Scientist: The target is large ribosomal subunit protein uL18.

Target sequence: MSSIEPRLKRKARIRRKLSGTTERPRLTVYKSLKHIYAQVVDDTTGRTLAFASSLSKELKGKDEGDKKEDAKRVGRLVAEKAKAANVTRVVFDRNGFPFQGRIAAVAEAAREAGLEF

Starting antibody Fv: VH: QVQLQQSGPRLVRPSQTLSLTCAISGDSISSTYRWWSWIRQSPSRGLEWLGRTYYTGSWHNDYAVSVKSRITVNPDTSRNQFTLQLNSVTPEDTALYYCARISTSDDSEYGMPFHYWGQGTLVTVSS VL: QSALTQPASVSGSPGQSITISCTGTSSDIEGYLEVNWYQQHPDKAPKVLLYEDDERPSGVSSRFSGSKSGNTASLTISGLQAEDQADYHCSSFTFTTKEVFGGGTKLTVL

Predicted starting complex, target first:
């Protein structure tokens, strides 16, 4: 009998996988020093159903606010594009960023614009 | 000073598991907002991202689609290191393997997602 | 299979400027967020040269600069020097595949 049975398993904490489906695509966000990006993805097909960023042409010239206001506009825009693609239910993926500041602003604005998650 | 030191076998037989370790100094594996990543390099494929582990109050993983069914990346908080396991290897897995730390924050240090690389470990998969 | 395309090689003479391109395969950049550039000398790990398209880390010469237009990011090296002879890689974050790298460019200084 091996003495390396379950008692020698790794001490890793619970690992989580986030994956979207056709019925509940993944709303995912990425932020950098300068910008914030959001996308709605169907992970079963790899298709992008909606995309918005602080660099998007739709937001250029309308944005007088700080980075947090940019994040709110991105959240609203990506939600509007998702709804135009018949998506209302998503799972939220923050890509390891803390749920605060600009990331939270995207999520809150997307919910206010009608996405469920 | 953040440094990443790699170790592991350099020769692995086909169908076995490739296992590599990346030891961290100057930082903690449990630091939030860091992507602890594995990347490999071969003449035919260039640099190829394999996967990552990261901590946000709980542990998470992302894996490249090309290896998702065979790869595991595990943190080891007691030894301040993380590992790569790649199962069922073939000669196509022969490559120079790197570990790397990538930041997920937007402050000056944490906004440089590619700053720290290990020294590289050349792994040959051969009979 | 790389979603980022780089020329396989470029060359230039000392003192000249050269540019290395990195082009996404989609019709726009929405799937490829921000481009990072790495320099790699033989038998060394890659070293960050630029991040977020055009940001230069402390200690990187101002001879290295970056730009992006449409689907193409560019690394420009001015005042080419012998030690610039190396491989150059671009990378980007994507939401579906996470990190992707270009195929790399070998720079030869003549």
């Amino acid at each position: 009998m091996s003495s390396i049975e379950p008692r020698l398993k790794r001490k890793a904490r619970i690992r989580r996988k986030l994956s979207g489906t056709t019925e509940r695509p993944r709303l995912t966000v990425y932020k950098s020093l300068k910008h914030i990006y959001a996308q709605v993805v169907d992970d079963t097909t790899g298709r992008t159903l909606a995309f918005a960023s602080s660099l998007s042409k739709e937001l250029k010239g309308k944005d007088e606010g700080d980075k947090k206001e940019d994040a709110k506009r991105v959240g609203r825009l990506v939600a509007e594009k998702a709804k135009a693609a018949n998506v209302t239910r998503v799972v939220f993926d923050r890509n390891g960023f803390p749920f605060q500041g600009r990331i939270a602003a995207v999520a809150e604005a997307a919910r206010e614009a009608g996405l469920e998650f | 000073q953040v440094q990443l030191q790699q170790s592991g076998p350099r020769l692995v037989r086909p169908s076995q598991t490739l296992s590599l370790t990346c030891a961290i100094s100057g930082d903690s594996i449990s630091s939030t907002y860091r992507w602890w990543s594995w990347i490999r390099q071969s003449p035919s494929r260039g640099l190829e991202w394999l996967g990552r582990t990261y901590y946000t109050g709980s542990w998470h993983n992302d894996y490249a689609v090309s290896v998702k069914s065979r790869i595991t990346v595990n943190p080891d908080t007691s030894r301040n290191q993380f590992t790569l396991q790649l199962n069922s290897v073939t000669p196509e897995d022969t490559a120079l393997y790197y570990c790397a730390r990538i930041s997920t924050s937007d402050d000056s240090e944490y906004g440089m997602p590619f700053h720290y690389w290990g020294q590289g470990t050349l792994v040959t998969v051969s009979s | 299979q790389s979603a980022l395309t780089q020329p396989a090689s470029v060359s230039g003479s000392p003192g000249q400027s050269i540019t290395i391109s990195c082009t996404g395969t989609s019709s726009d950049i929405e799937g490829y967020l921000e481009v990072n550039w790495y320099q790699q000398h033989p038998d060394k790990a890659p070293k960050v040269l630029l991040y977020e398209d055009d940001e230069r880390p402390s200690g990187v010469s101002s001879r290295f600069s970056g730009s992006k237009s449409g689907n193409t990011a560019s690394l420009t090296i001015s005042g080419l020097q012998a030690e610039d002879q190396a491989d150059y890689h671009c990378s980007s974050f994507t939401f579906t595949t996470k990190e992707v790298f270009g195929g790399g460019t070998k720079l030869t200084v003549l």

Colleague: Every structure and outcome we discuss is a computed prediction, and none comes from a measurement.

Scientist: Numbering each chain sequentially, the first step is VH W59Y + VL E34F. VH Trp59 rests on target Arg13 and shares a backbone hydrogen bond with target Arg16, while VL Glu34 hydrogen-bonds to target Ser32 and Tyr37. What happens?

Colleague: The pair ranks far worse than the start, and the antibody cannot be placed reliably on the target. Phenylalanine cannot make the glutamate's hydrogen bonds, which may matter, but either substitution could be responsible.

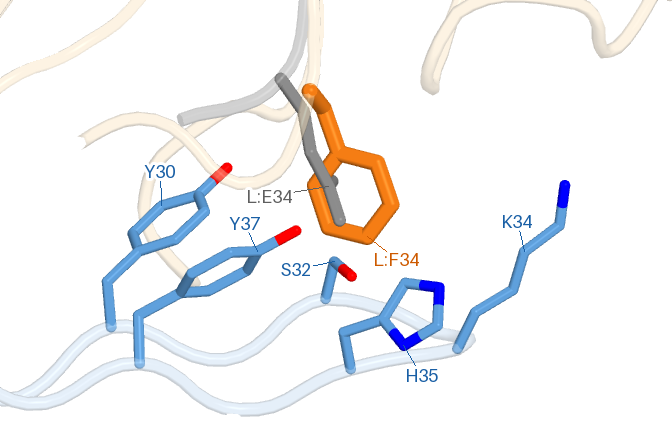
VL E34F, overlaid on the earlier pose near target Ser32 and Tyr37, with the old side chain gray, the new one orange and target residues blue. Each close-up shows one of several predicted models, with close polar atoms joined by dashes; the text follows the consensus of the predictions, so the two can differ.

Scientist: What about VH T104Y + VL E52V? VH Thr104 lies against target Phe97. VL Glu52 touches target Ser32 and Leu33, hydrogen-bonding to the latter's backbone.

Colleague: The predicted effect is neutral, so the starting design stays. VH Tyr104 still meets target Phe97, and VL Val52 touches target Lys34. VH Glu109 gains contacts with target Gly101 and Arg102, while VH Trp59 and His60 lose theirs with target Arg16. Gains and losses may roughly cancel.

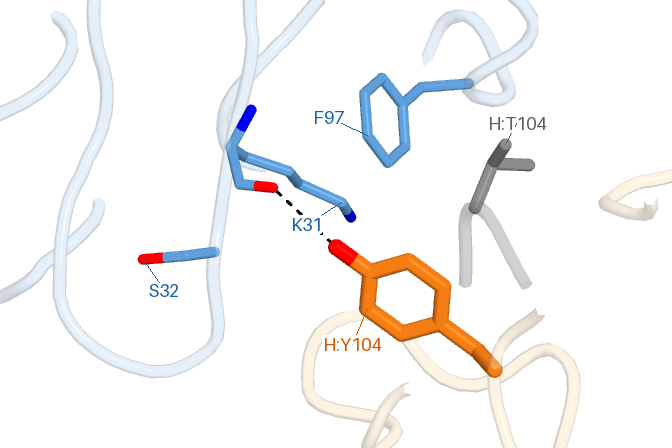
VH T104Y beside target Lys31, Ser32 and Phe97, with the old binder overlaid on the new pose.

Scientist: Next is VH T56Q + VL F93V. VH Thr56 contacts target Arg94, and VL Phe93, in CDR-L3, leans on target Tyr30.

Colleague: That is computed to be strongly unfavorable, with no dependable binding arrangement. Valine may be too short to replace the ring against target Tyr30, though this step cannot separate the two substitutions.

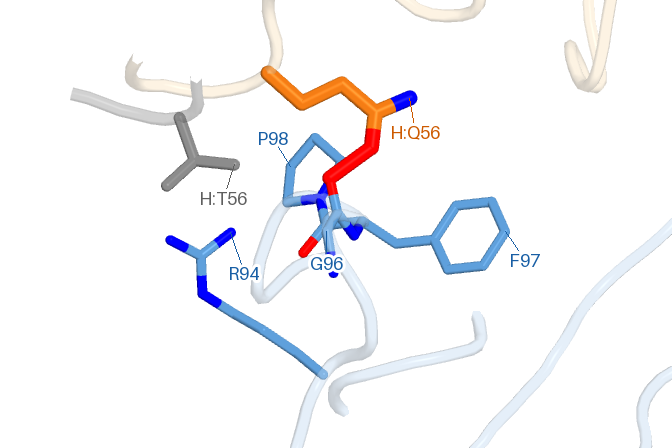
VH T56Q with target Arg94, Gly96, Phe97 and Pro98.

Scientist: And VL E34Q + VL F95M? VL Glu34 has those bonds to target Ser32 and Tyr37. VL Phe95 lies across the target's strands, at Thr28 to Tyr30 and Tyr37 to Gln39.

Colleague: It ranks much worse, and the modelled complex is too uncertain to give contacts. Glutamine removes a negative charge near a basic target loop, and methionine replaces a flat ring with a flexible chain. Either could spoil the fit.

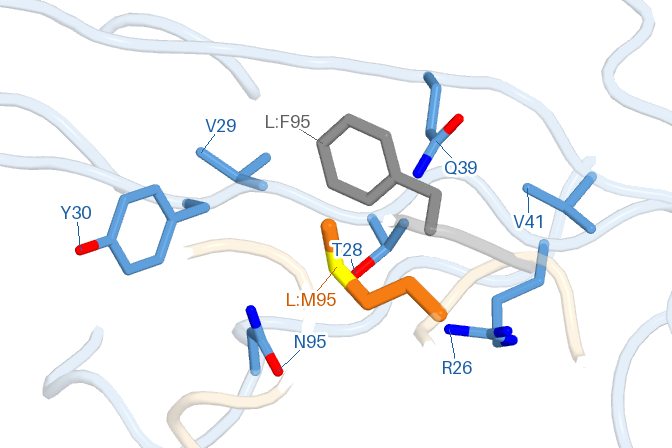
VL F95M among target Thr28, Val29, Tyr30 and Gln39.

Scientist: How does VL L33H fare alone? VL Leu33, in CDR-L1, sits against target Tyr30 and Tyr37.

Colleague: The predicted effect is strongly negative, and no trustworthy pose emerges. My inference is that those tyrosine rings suit a nonpolar side chain of leucine's shape better than a polar imidazole.

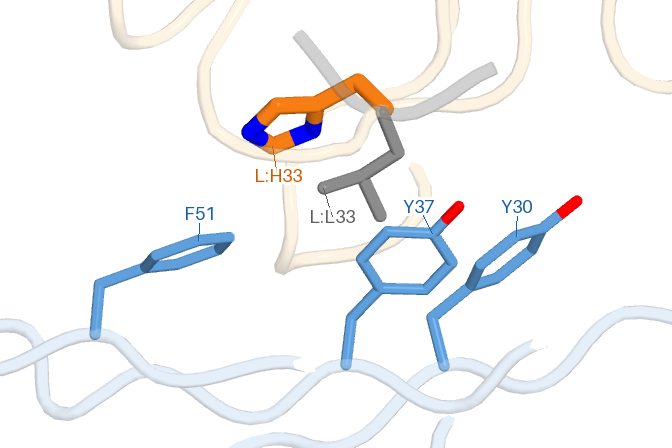
VL L33H, superimposed on the earlier pose, with target Tyr30, Tyr37 and Phe51.

Scientist: Then comes VL E52F, replacing the CDR-L2 glutamate that touches target Ser32 and Leu33.

Colleague: It ranks far worse, leaving the antibody's placement unresolved. Valine is tolerated here alongside VH T104Y, so lost charge alone seems an unlikely explanation. The ring is probably too bulky beside this target loop.

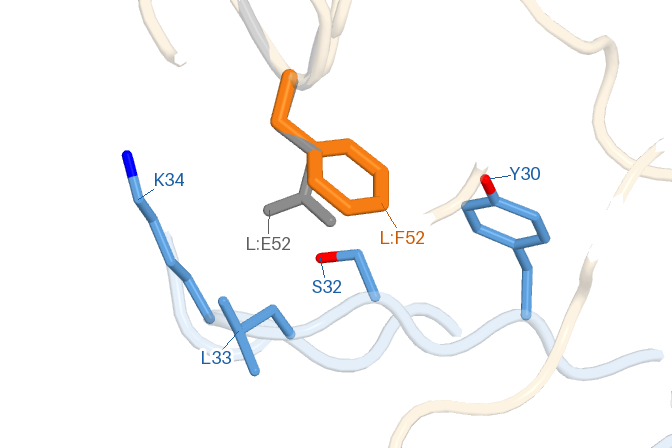
VL E52F, laid onto the earlier pose, beside target Ser32, Leu33 and Lys34.

Scientist: What of VH T104K + VL F95Y? The threonine touches target Phe97, and the phenylalanine covers the strands around target Tyr30 and Tyr37.

Colleague: Together they are computed to be highly unfavorable, without a reliable structure to inspect. Lysine might be repelled by nearby target Lys31, or the tyrosine's hydroxyl might be buried without a partner. Neither idea is tested separately.

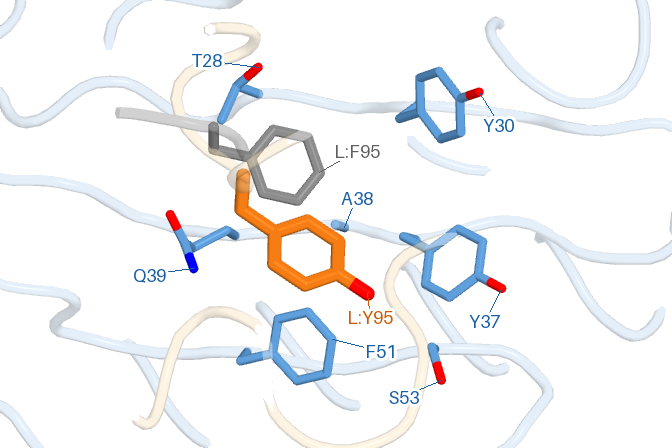
VL F95Y, overlaid on the earlier pose, with target Thr28, Tyr30, Tyr37, Gln39 and Phe51.

Scientist: Now take VH N61W + VH D106Y. VH Asn61 hydrogen-bonds to target Arg15, and VH Asp106 forms a salt bridge with target Lys31.

Colleague: The predicted effect is large and negative, so the start remains the best design so far. There is no credible pose to examine. Two small polar residues become large aromatics, so crowding and the loss of the salt bridge are both plausible causes.

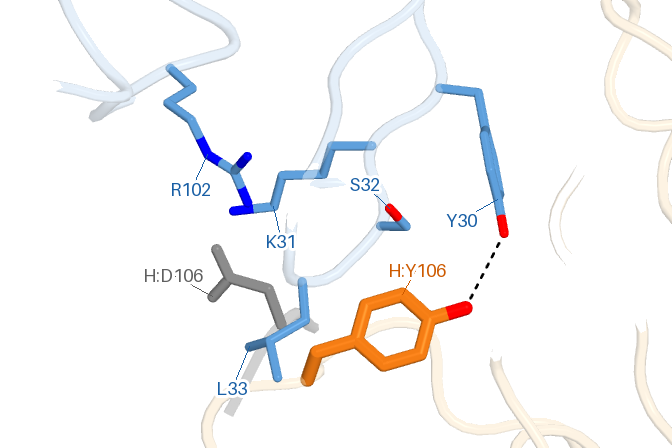
VH D106Y near target Tyr30, Lys31 and Arg102.

Scientist: What does VH T56Q + VL Y32I do? VH Thr56 touches target Arg94, while VL Tyr32 has no consistent target contact.

Colleague: It ranks better, and both substitutions are carried forward. VH Gln56 hydrogen-bonds to target Arg94 and the backbone of target Gly96, and lies against target Phe97 and Pro98. VL Ile32 makes no regular contact. The pose shifts, with VH Tyr33 gaining a bond to target Gln100 and VH Trp35 moving its bond from the backbone of target Asn95 to that of Gly96.

Glutamine's longer reach plausibly suits this loop, though the credit belongs to the pair. The result also casts suspicion on VL F93V, the earlier partner of VH T56Q.

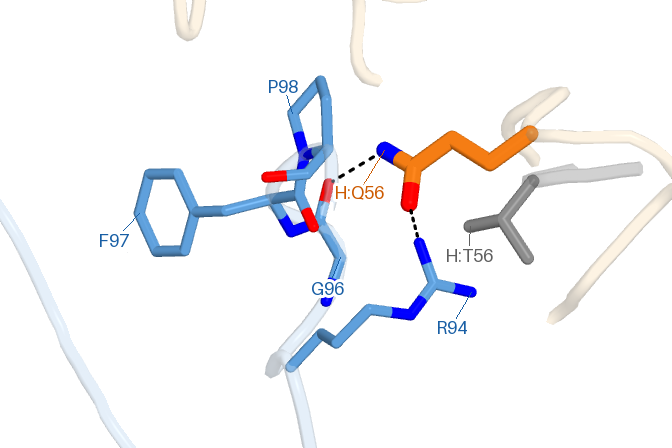
VH T56Q beside target Arg94, Gly96, Phe97 and Pro98.

Scientist: On that design comes VL L33P + VL K98G. VL Leu33 now touches target Tyr30, Tyr37 and Phe51. VL Lys98 hydrogen-bonds to target Asn95 but sits near the positive charge of target Arg26.

Colleague: This is computed to be very unfavorable, and no clear binding mode remains. Proline may distort CDR-L1 and cover the aromatic patch poorly, while glycine gives up the lysine's hydrogen bond. Their separate costs are unknown.

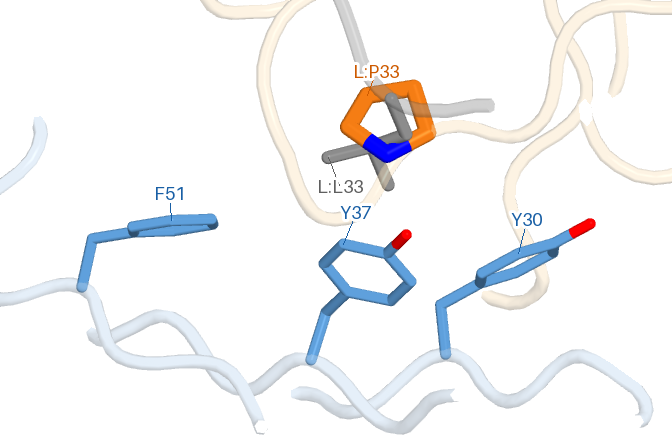
VL L33P, placed on the earlier pose, with target Tyr30, Tyr37 and Phe51.

Scientist: And VH T32I + VH H60Y? VH Thr32 only grazes target Pro98, and VH His60 brushes target Ile14 and Arg94.

Colleague: The predicted effect is positive, making this the best design so far. VH Ile32 settles against target Pro98 and VH Tyr60 against target Arg15. VH Ser58 and the backbone of VH Trp59 gain hydrogen bonds with that arginine, although VH Gln56 loses its bond to target Arg94. Isoleucine offers proline a nonpolar surface, and tyrosine offers arginine a broad ring, so either or both may help.

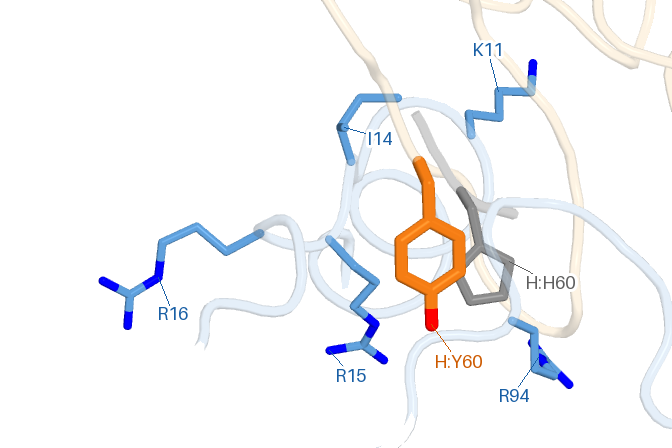
VH H60Y with target Ile14, Arg15, Arg16 and Arg94.

Scientist: What about VH M112N? That CDR-H3 methionine has no lasting contact with the target.

Colleague: It is computed to be favorable and is kept. VH Asn112 touches target Tyr30 and hydrogen-bonds both to it and to the backbone of target Lys31. VH Gln56 also recovers its bond to target Arg94. The gain belongs to this one substitution, probably because a short amide can pair with polar groups that methionine leaves unsatisfied.

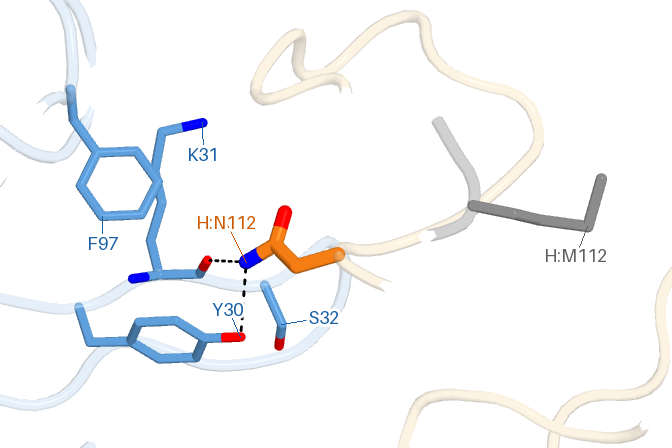
VH M112N near target Tyr30, Lys31 and Phe97, with the old binder overlaid on the new pose.

Scientist: Next is VL T96S + VL K98G. VL Thr96 has no regular target contact in this design, and VL Lys98 still bonds to target Asn95, close to target Arg26.

Colleague: It ranks far worse than the best design so far. Neither new residue holds a contact, and the pose shifts. VH Ile32 and Tyr33 leave target Pro98, and the bond to target Gln100 goes, though contacts appear with target Phe97 and Lys17. The lysine's hydrogen bond may help orient the antibody, or glycine may make CDR-L3 too flexible.

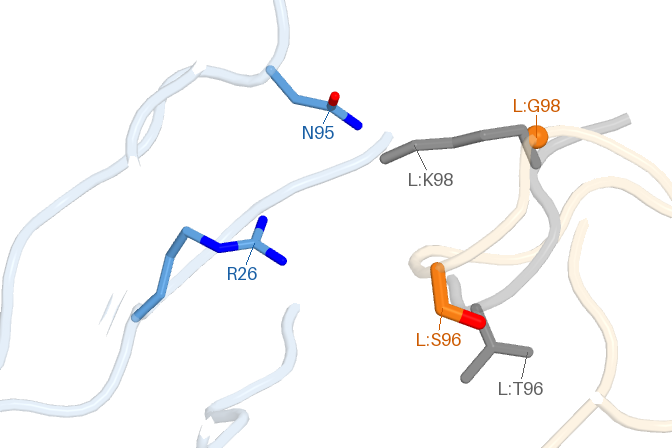
VL T96S + VL K98G with target Arg26 and Asn95.

Scientist: How about VL E55D? VL Glu55 lies along target Lys34 and forms a salt bridge with it.

Colleague: The ranking is essentially unchanged, and the glutamate stays. VL Asp55 keeps the salt bridge without the close packing, suggesting that charge matters more here than length.

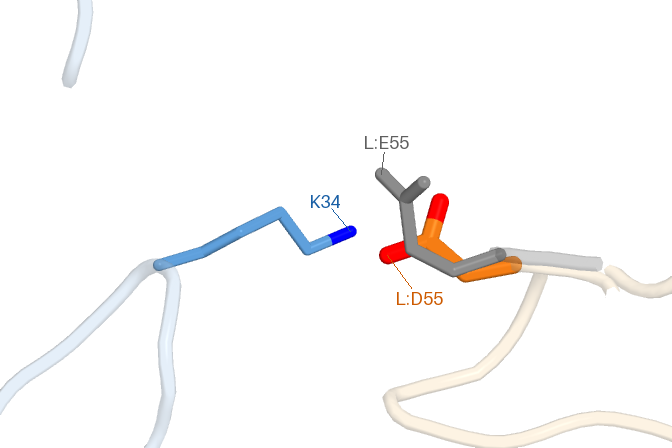
VL E55D beside target Lys34.

Scientist: And VH G57S + VL T96S, where neither original residue consistently touches the target?

Colleague: The predicted effect is about neutral, and neither is adopted. Neither serine makes a steady contact. Elsewhere, VH Tyr60 meets target Lys17 and VL Ile29 meets target Thr48, while VH Gln56 loses its packing against target Arg94. Since VL T96S is tolerated here, VL K98G is the likelier cause of the drop when those two are paired.

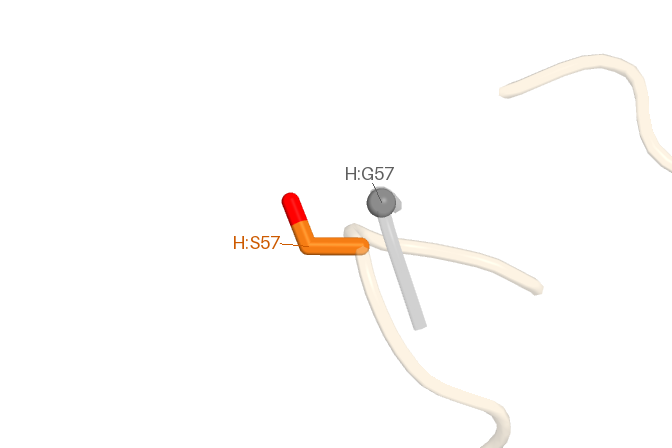
VH G57S, with no target residue near enough to be drawn.

Scientist: Which design is best overall?

Colleague: The one carrying VH T32I + VH T56Q + VH H60Y + VH M112N + VL Y32I. It ranks far better than the start, and its interface is predicted with confidence.

Its sequence is: VH: QVQLQQSGPRLVRPSQTLSLTCAISGDSISSIYRWWSWIRQSPSRGLEWLGRTYYQGSWYNDYAVSVKSRITVNPDTSRNQFTLQLNSVTPEDTALYYCARISTSDDSEYGNPFHYWGQGTLVTVSS VL: QSALTQPASVSGSPGQSITISCTGTSSDIEGILEVNWYQQHPDKAPKVLLYEDDERPSGVSSRFSGSKSGNTASLTISGLQAEDQADYHCSSFTFTTKEVFGGGTKLTVL

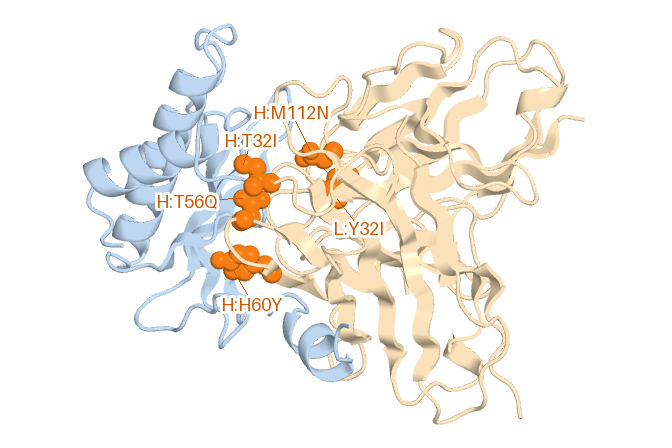
The whole final complex, with the target pale blue, the binder pale orange and side chains that differ from the start as orange spheres.

Scientist: So what does this target want from a binder?

Colleague: The predictions favor nonpolar cover over target Tyr30, Tyr37 and Phe51, supplied by VL Leu33, Phe93 and Phe95. Beside that patch they favor hydrogen-bonding side chains: VH Asn112 for target Tyr30 and Lys31, and VL Glu34 for target Ser32 and Tyr37. Acidic residues meet the basic loop, with VH Asp106 at target Lys31 and VL Asp54 and Glu55 at target Lys34.

Along target Arg94 to Gln100, the favored design combines hydrogen bonds from VH Tyr33, Trp35, Arg52 and Gln56 and VL Lys98 with nonpolar contact from VH Ile32. VH Tyr60 adds a ring against target Arg15.

The clearest things to avoid are histidine at VL 33 and phenylalanine at VL 52, followed by glycine at VL 98. Replacing VL Glu34, Phe93 or Phe95, or VH Asp106, also looks risky, though that evidence comes only from paired substitutions. Overall, the predictions favor preserving the central packing and charge pairs while adding contacts from VH positions that touch the target lightly or not at all.